Mutating a nanobody against nitrogen regulatory protein P-II

The target is nitrogen regulatory protein P-II from Eubacteriales.

Target sequence: MVLLTVVLNKTECLDEILHAFAENGINGATILDSTGMAHTLSDDEDFRFIASLRQILDPDRESSKTILTVIDEGKIPLVSKIVNDATGGLNNPDTGIMFCTNVTYMEGFEKNNAI

Starting nanobody, numbered sequentially rather than by an antibody scheme: DVQLVESGGGVVQPGGSLRLSCVASGYTVSRGVQGWYRQAPGKEREKVAHINLVGEPEYADSAKGRFTISRDESKNTVYLQMNSLRPEDTAAYYCRAWVLRRIQEYWGQGTLVTVSS

Structure prediction before any mutation:
């Protein structure tokens, strides 16, 4: 089992990702509101006047969404396809990042991937 | 225009086998999720199996070990192989598709399976 984390800057894609997760049997996910370091610095008045910082920030993206779900590691190709298809590709600027970490122990309700 | 056409239903004795086919048109099956659902008289439609975007099958508890869903991309067709059939498997069987980047789901017309002595 792995914890899938998707930090989604292109937040208009969230509903499409979650719908595709459900259709493909990924039925348990937690959505967090999140803010990246670049956006945090752009909102600080002491940092807003630095021209080089403004050139790297997207001022129209005030927040991001972080998706957390525990999946079988065999599902990584499936969730990668879903996220990349929905966003147009994670290698594009200001889209997001996804990664997995091992889950060495978990407790809770029995099956989050049940049909 | 997405269309799903089921075939392969019929009458079979308990313990028998049937293979259902669902021919898809208007999209490529590898760009979607397909599933088989069934509805017995007086009951709600229930999922039997599905095959996801990357070709992995999942089954309802009632189908595990007896039914196999598969996909043939060269024929744009989804199958349900049903073995060890029981009278409680008697139902209309429907093919369902969800297509990548589309909002609506698509359904076939259904094919009748009757399991009786």
């Amino acid at each position: 089992m792995v914890l899938l984390t998707v930090v989604l800057n292109k937040t208009e894609c969230l509903d499409e990702i979650l719908h595709a997760f459900a259709e493909n049997g990924i039925n348990g996910a937690t959505i967090l509101d999140s803010t990246g370091m670049a956006h945090t610095l752009s909102d600080d008045e002491d940092f807003r006047f630095i021209a080089s910082l403004r050139q790297i920030l997207d001022p129209d993206r005030e927040s991001s969404k972080t998706i957390l779900t525990v999946i079988d590691e065999g599902k990584i190709p499936l969730v990668s396809k879903i996220v990349n298809d929905a966003t147009g590709g994670l290698n594009n600027p200001d889209t997001g990042i996804m990664f997995c970490t091992n889950v060495t122990y978990m407790e809770g309700f029995e099956k989050n991937n049940a049909i | 225009d997405v269309q799903l056409v089921e075939s392969g239903g019929g009458v079979v004795q308990p313990g028998g086998s049937l293979r259902l086919s669902c021919v898809a048109s208007g999209y490529t099956v590898s760009r979607g999720v397909q599933g088989w659902y069934r509805q017995a008289p007086g009951k709600e439609r229930e999922k039997v199996a599905h095959i996801n975007l990357v070709g992995e099958p999942e089954y309802a508890d009632s189908a595990k070990g007896r039914f196999t869903i598969s996909r043939d991309e060269s024929k744009n067709t989804v199958y349900l192989q049903m073995n060890s059939l029981r009278p409680e498997d008697t139902a209309a069987y429907y093919c369902r598709a969800w297509v990548l980047r589309r909002i609506q789901e698509y359904w076939g017309q259904g094919t009748l399976v009757t399991v009786s002595s």

Every structure here is modelled, and every verdict on binding is a prediction drawn from the modelled interface, not a measurement.

Round 1. In the binder's CDR2, E58 forms a salt bridge with target K75, while Y59 has no lasting contact. Is the E58->T + Y59->F variant predicted to retain less affinity than the starting design?

Result: No, it retains about the same, and the starting design stays. Both new residues only graze target I115, and binder H50 gains a hydrogen bond to the backbone of target E23. The lost salt bridge seems dispensable, or is compensated.

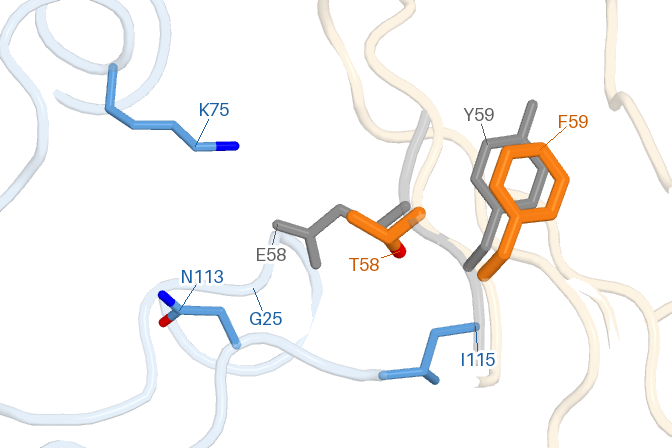
E58->T + Y59->F near target K75 and I115, with old side chains gray, new ones orange and target residues blue. Here and below, any dashes link polar atoms that lie close in one sampled model; some don't hold up in repeat predictions, and the text doesn't count them.

Round 2. L100, in the binder's CDR3, rests against target D85. What is the expected affinity change for L100->Y?

Result: None to speak of, so leucine stays. Tyrosine keeps that contact and hydrogen-bonds to target E16 and the backbone of D85 and A86. These bonds may only repay the cost of taking polar groups away from water.

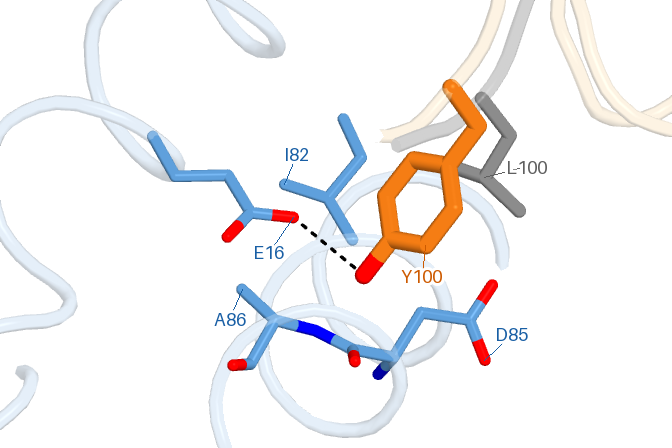
L100->Y with target E16, I82, D85 and A86.

Round 3. Binder R96, in CDR3, makes a salt bridge with target E23. Is the R96->V variant a weaker or stronger partner in the model?

Result: Weaker, it appears, and it is dropped. The model cannot place it reliably on the target. Valine is short and uncharged, so losing the pairing with E23 is the likely cause.

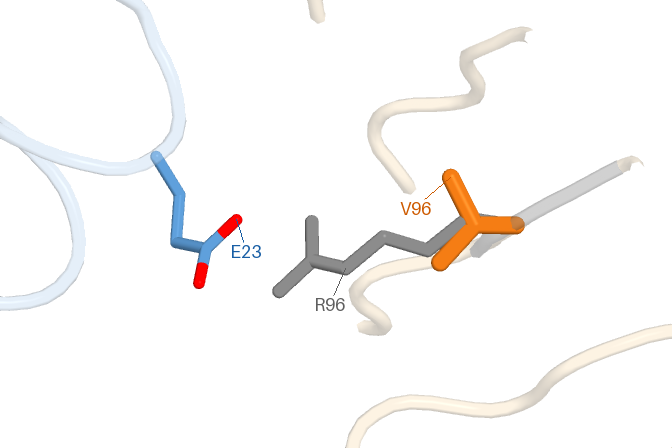
R96->V laid onto the earlier design's pose, beside target E23.

Round 4. In CDR2, binder N52 lies against target N24 and L78, and Y59 makes no regular contact. Is N52->M + Y59->F predicted to be neutral for binding?

Result: No, it is detrimental, and both are discarded. No dependable pose emerges. Since F59 was tolerated in round 1, suspicion falls on methionine, which may be too long for the space asparagine fills.

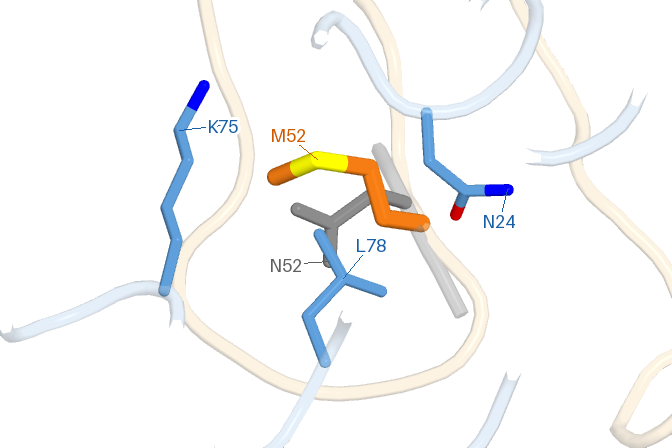
N52->M with target N24, K75 and L78.

Round 5. In the binder's CDR3, R101 packs and forms a salt bridge with target E16, and hydrogen-bonds to the backbone of D85. Binder I103 just brushes target H19. Following R101->S + I103->V, how does predicted binding compare with the starting design?

Result: It binds better and becomes the best design so far. S101 hardly reaches target E16, but V103 sits against both E16 and H19. Binder L100 now meets target E16, binder V33 meets target E23, and the backbone of binder S30 hydrogen-bonds to target K81. Smaller side chains may let the loops settle against the helices, though neither mutation can be credited alone.

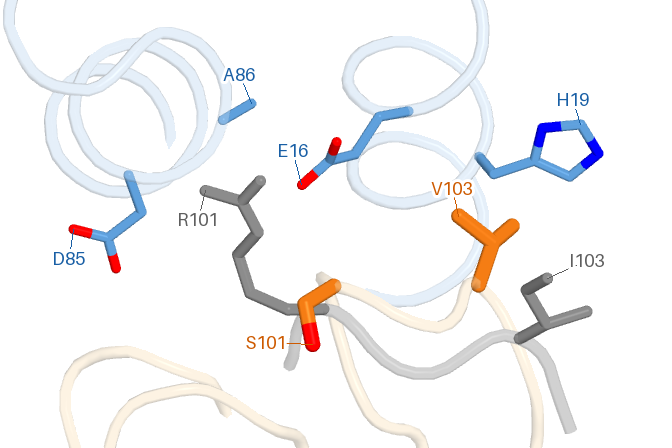
R101->S + I103->V with target E16, H19, D85 and A86.

Round 6. Binder V33, in CDR1, touches target E23, and binder W98, in CDR3, covers target H19, A20 and E23. Evaluate V33->K + W98->Y as a prediction: better binder, worse binder, or equivalent?

Result: Better binder, and both are carried forward. K33 lies along target E23, forming a salt bridge and a hydrogen bond to its backbone, while Y98 packs against E23 alone. Binder L100 gains target A20 and I82, and binder L53 trades target N24 and I82 for L78. Either the added charge or the smaller ring could be responsible.

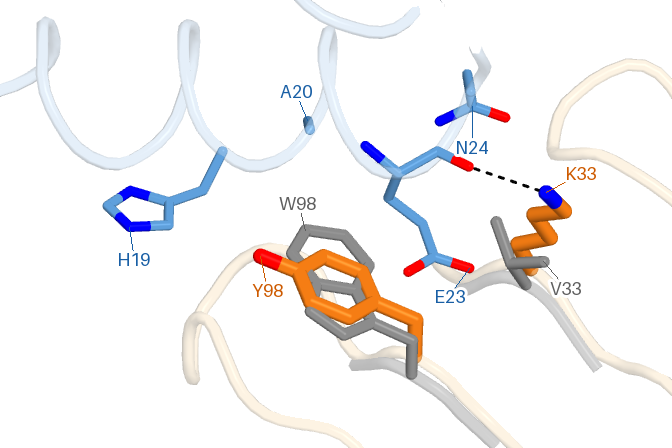
V33->K + W98->Y with target H19, A20, E23 and N24.

Round 7. L53, in the binder's CDR2, now leans on target L78 and K81. Is the L53->M variant predicted to retain less affinity than the best design so far?

Result: No, it holds more, and M53 is kept. Methionine spans target K81, I82 and D85, probably because its flexible, unbranched chain can follow the helix surface. Binder R31 picks up target D85, binder Y98 picks up target A20, and binder L100 exchanges target A20 and I82 for E16.

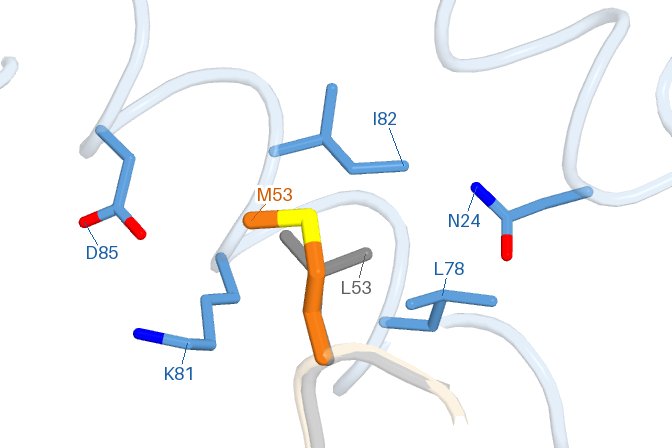
L53->M with target N24, L78, K81, I82 and D85.

Round 8. Binder Y98 sits on target A20 and E23, and binder S101 skims target E16. What is the expected affinity change for Y98->W + S101->A?

Result: A large decrease, so neither is kept. W98 touches the same residues as tyrosine, and A101 still only skims target E16. The contacts do not explain the loss.

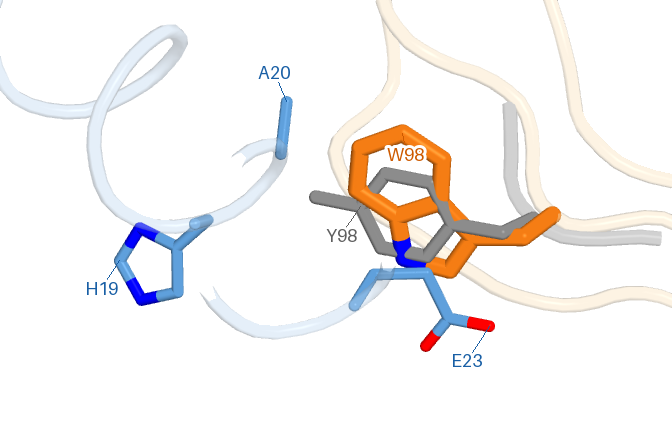
Y98->W with target H19, A20 and E23.

Round 9. Binder M53 contacts target K81, I82 and D85, while binder L100 contacts target E16, D85 and A86. Is the M53->Y + L100->R variant a weaker or stronger partner in the model?

Result: Much weaker, it appears, and it is set aside. Its placement on the target is uncertain. A rigid ring at 53 could crowd the helix, or arginine could fit poorly at 100 despite the nearby acids; the pair cannot separate these explanations.

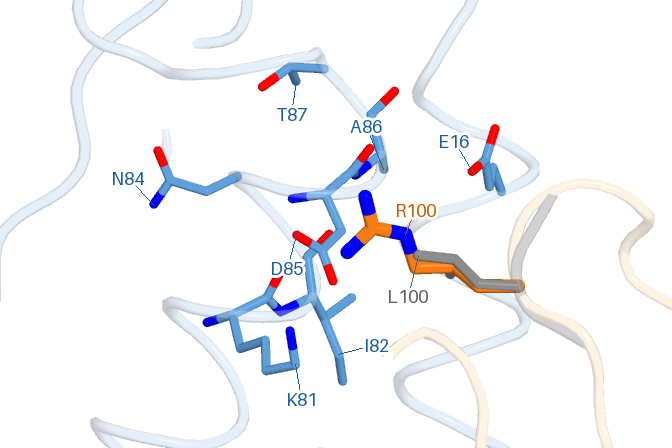
L100->R laid onto the earlier design's pose, among target E16, K81, I82, D85 and A86.

Round 10. Binder R96 pairs with target E23, and binder Y98 rests on target A20 and E23. Is R96->W + Y98->R predicted to be a neutral change?

Result: No, it is strongly detrimental and is not adopted. The model finds no convincing arrangement. The variant still offers an arginine and an aromatic ring, which suggests that their exact positions matter.

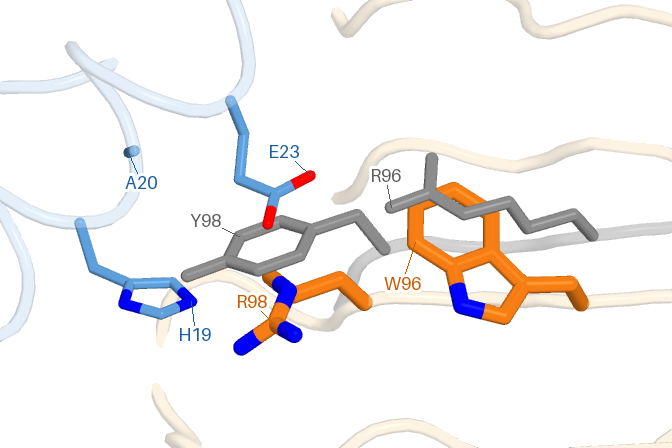
R96->W + Y98->R with target H19, A20 and E23.

Round 11. In CDR1, the backbone of binder S30 hydrogen-bonds to target K81. Binder V103 packs against target E16 and H19. Following S30->G + V103->S, how does predicted binding compare with the best design so far?

Result: It binds comparably, and the best design so far stands. G30 makes only glancing contact with target K81 and D85, and S103 keeps H19 but not E16. The lost contacts seem to contribute little.

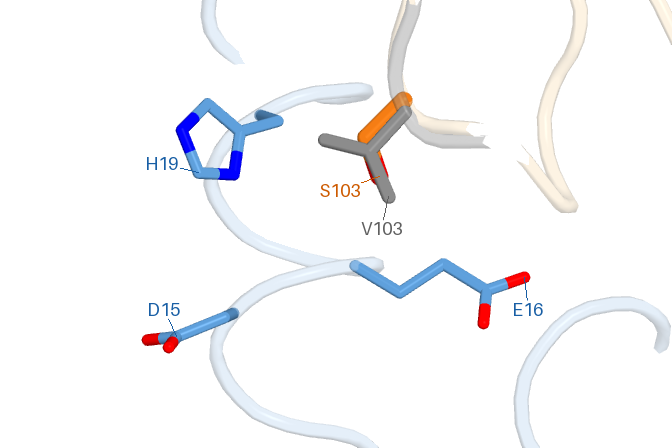
V103->S with target D15, E16 and H19.

Round 12. The ring of binder Y98 lies over target A20 and E23. Evaluate Y98->R alone as a prediction: better binder, worse binder, or equivalent?

Result: A far worse binder, with no trustworthy pose, so tyrosine stays. Even with R96 intact, arginine cannot stand in for the ring. Another positive charge near target E23 apparently does not make up for the lost fit.

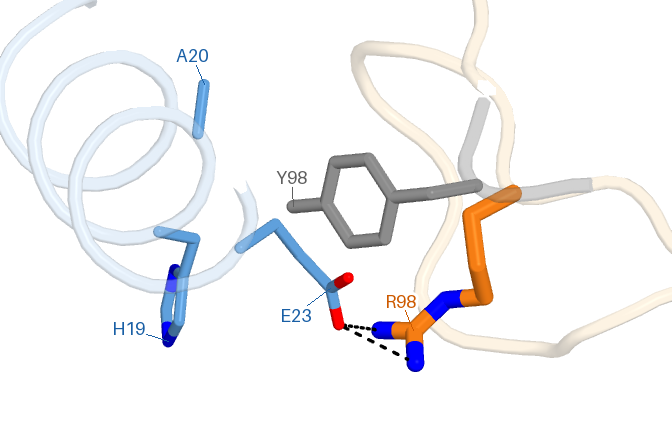
Y98->R with target H19, A20 and E23.

Round 13. Binder Y98 meets target A20 and E23, and binder L100 meets target E16, D85 and A86. Is the Y98->F + L100->F variant predicted to retain less affinity than the best design so far?

Result: Yes, far less, and it is dropped. The model cannot settle on a pose. The hydroxyl of Y98 may matter, or a ring at 100 may no longer fit, although tyrosine was tolerated there in the starting design.

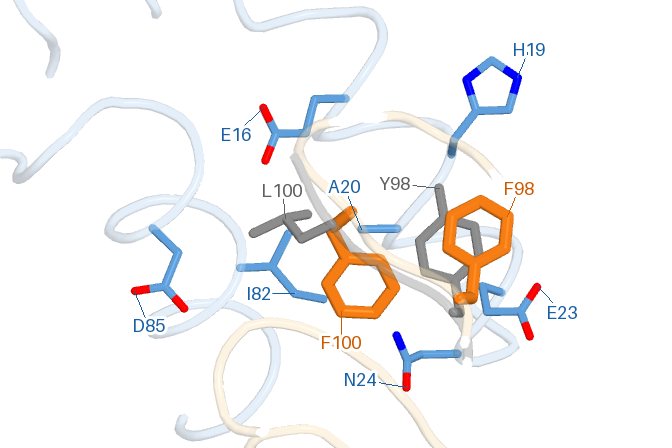
Y98->F + L100->F with target E16, H19, A20, E23, I82 and D85.

Round 14. Binder K33 holds target E23 through packing, a salt bridge and a hydrogen bond, and binder Y98 lies on target A20 and E23. What is the expected affinity change for K33->D + Y98->H?

Result: A large decrease, and neither is kept. D33 hydrogen-bonds to target N24 but brings a negative charge close to E23. H98 keeps tyrosine's contacts and hydrogen-bonds to target H19, while binder V103 loses target E16 and H19, and binder R31 loses target D85. Charge repulsion and a shifted CDR3 are both plausible causes, and new polar contacts elsewhere do not compensate.

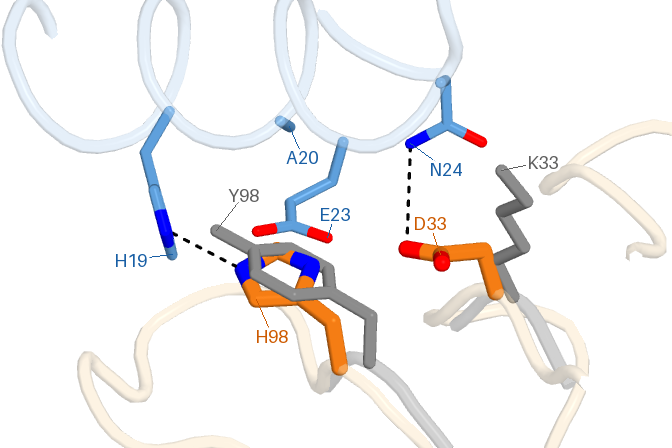
K33->D + Y98->H with target H19, A20, E23 and N24.

Round 15. Binder Y98 again starts against target A20 and E23. With Y98->W alone, is the variant a weaker or stronger partner in the model?

Result: Much weaker, it appears, so Y98 remains. Tryptophan adds packing and a hydrogen bond with target H19, and binder S101 hydrogen-bonds to target E16, but binder V103 loses both E16 and H19. The larger ring may unseat the rest of the loop. This mutation is enough to account for round 8, and it points to tyrosine as a source of the gain in round 6.

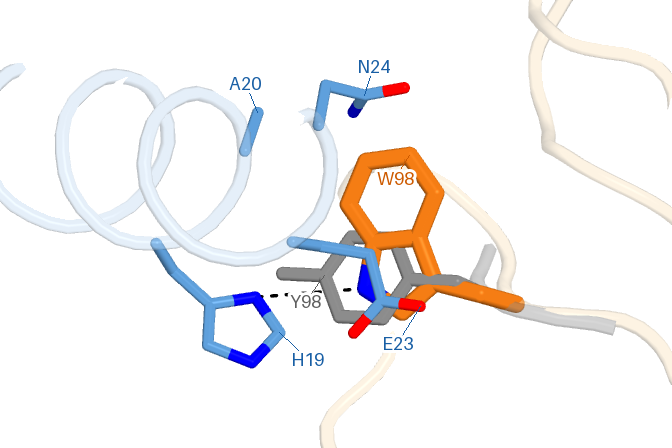
Y98->W with target H19, A20, E23 and N24.

Round 16. Binder K33 is salt-bridged and hydrogen-bonded to target E23, and binder S101 barely reaches target E16. Is K33->V + S101->A predicted to be neutral for binding?

Result: Yes, neutral, and the best design so far is unchanged. V33 keeps only the packing against target E23, and A101 stays marginal. Binder Y98 loses target A20, but binder M53 gains packing and a backbone hydrogen bond with target N24, and binder E56 pairs with target K75. These gains may balance the losses.

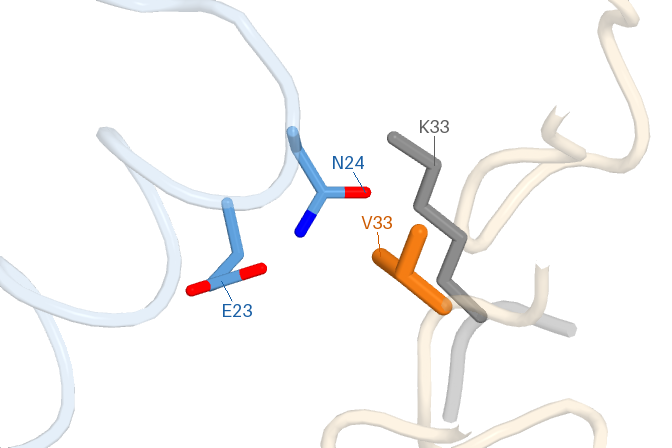
K33->V with target E23 and N24.

Round 17. Binder Y98 covers target A20 and E23, and binder V103 touches target E16 and H19. Following Y98->W + V103->R, how does predicted binding compare with the best design so far?

Result: It binds worse and is discarded. W98 extends to target H19, while R103 keeps E16 and H19 and adds a salt bridge with target D15. The loss is milder than with Y98->W alone, so arginine may partly offset it.

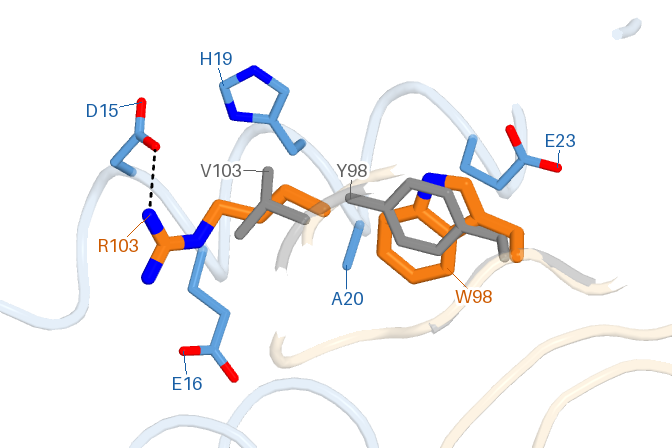
Y98->W + V103->R with target D15, E16, H19, A20 and E23.

Round 18. Binder K33 packs along target E23, bonding to both its side chain and its backbone. Evaluate K33->V alone as a prediction: better binder, worse binder, or equivalent?

Result: Equivalent, so K33 stays. V33 still touches target E23, and the surrounding contacts shift as in round 16. The lysine's salt bridge thus looks optional, which strengthens the case that W98->Y drove the gain in round 6.

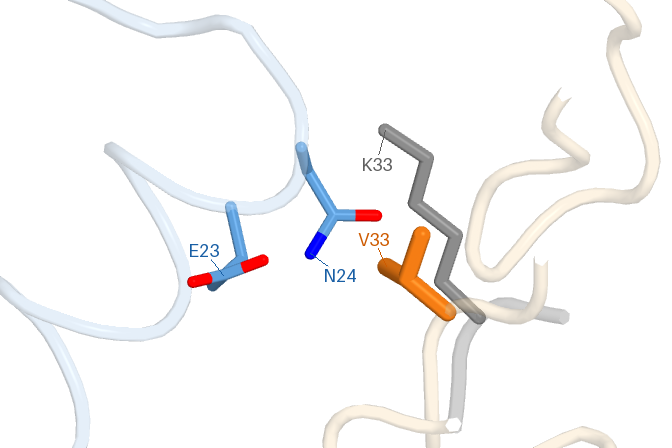
K33->V with target E23 and N24.

The best design overall comes from round 7 and carries V33->K + L53->M + W98->Y + R101->S + I103->V. Its modelled interface is confident, and it is predicted to bind far better than the starting design.

Final sequence: DVQLVESGGGVVQPGGSLRLSCVASGYTVSRGKQGWYRQAPGKEREKVAHINMVGEPEYADSAKGRFTISRDESKNTVYLQMNSLRPEDTAAYYCRAYVLSRVQEYWGQGTLVTVSS

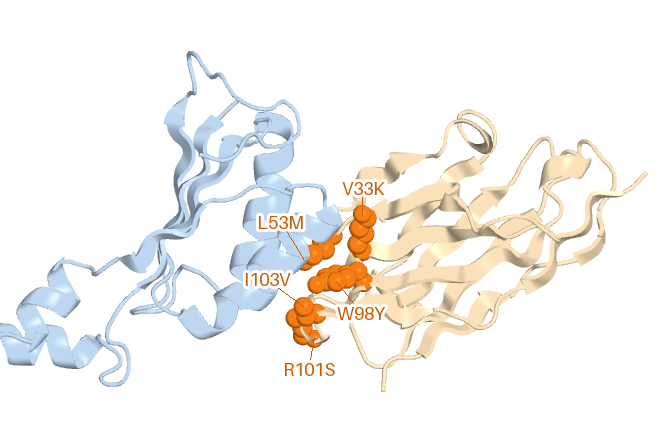
The final complex, with the target pale blue, the binder pale orange and the side chains that differ from the start as orange spheres.

The predictions favor a binder that covers two helical stretches of the target, E16 to N24 and L78 to A86. On the first, they favor arginine at binder position 96 to pair with target E23, and tyrosine at 98 over target A20 and E23. Tryptophan and arginine at 98 each cost a great deal, while phenylalanine and histidine fared poorly in combination with other mutations. Binder position 33 accepts lysine or valine, but an acid so near target E23 is probably best avoided.

On the second stretch, the predictions favor flexible methionine at binder position 53, along target K81, I82 and D85, with N52 and V54 retained against target L78. Leucine at binder position 100 links the two stretches, and no replacement tried improved on it. Small residues suit binder positions 101 and 103, and position 30 seems forgiving. Paired mutations suggest caution with methionine at 52, tyrosine at 53, and arginine or phenylalanine at 100. Overall, the predictions favor side chains that fit these helices over those that merely add hydrogen bonds or salt bridges.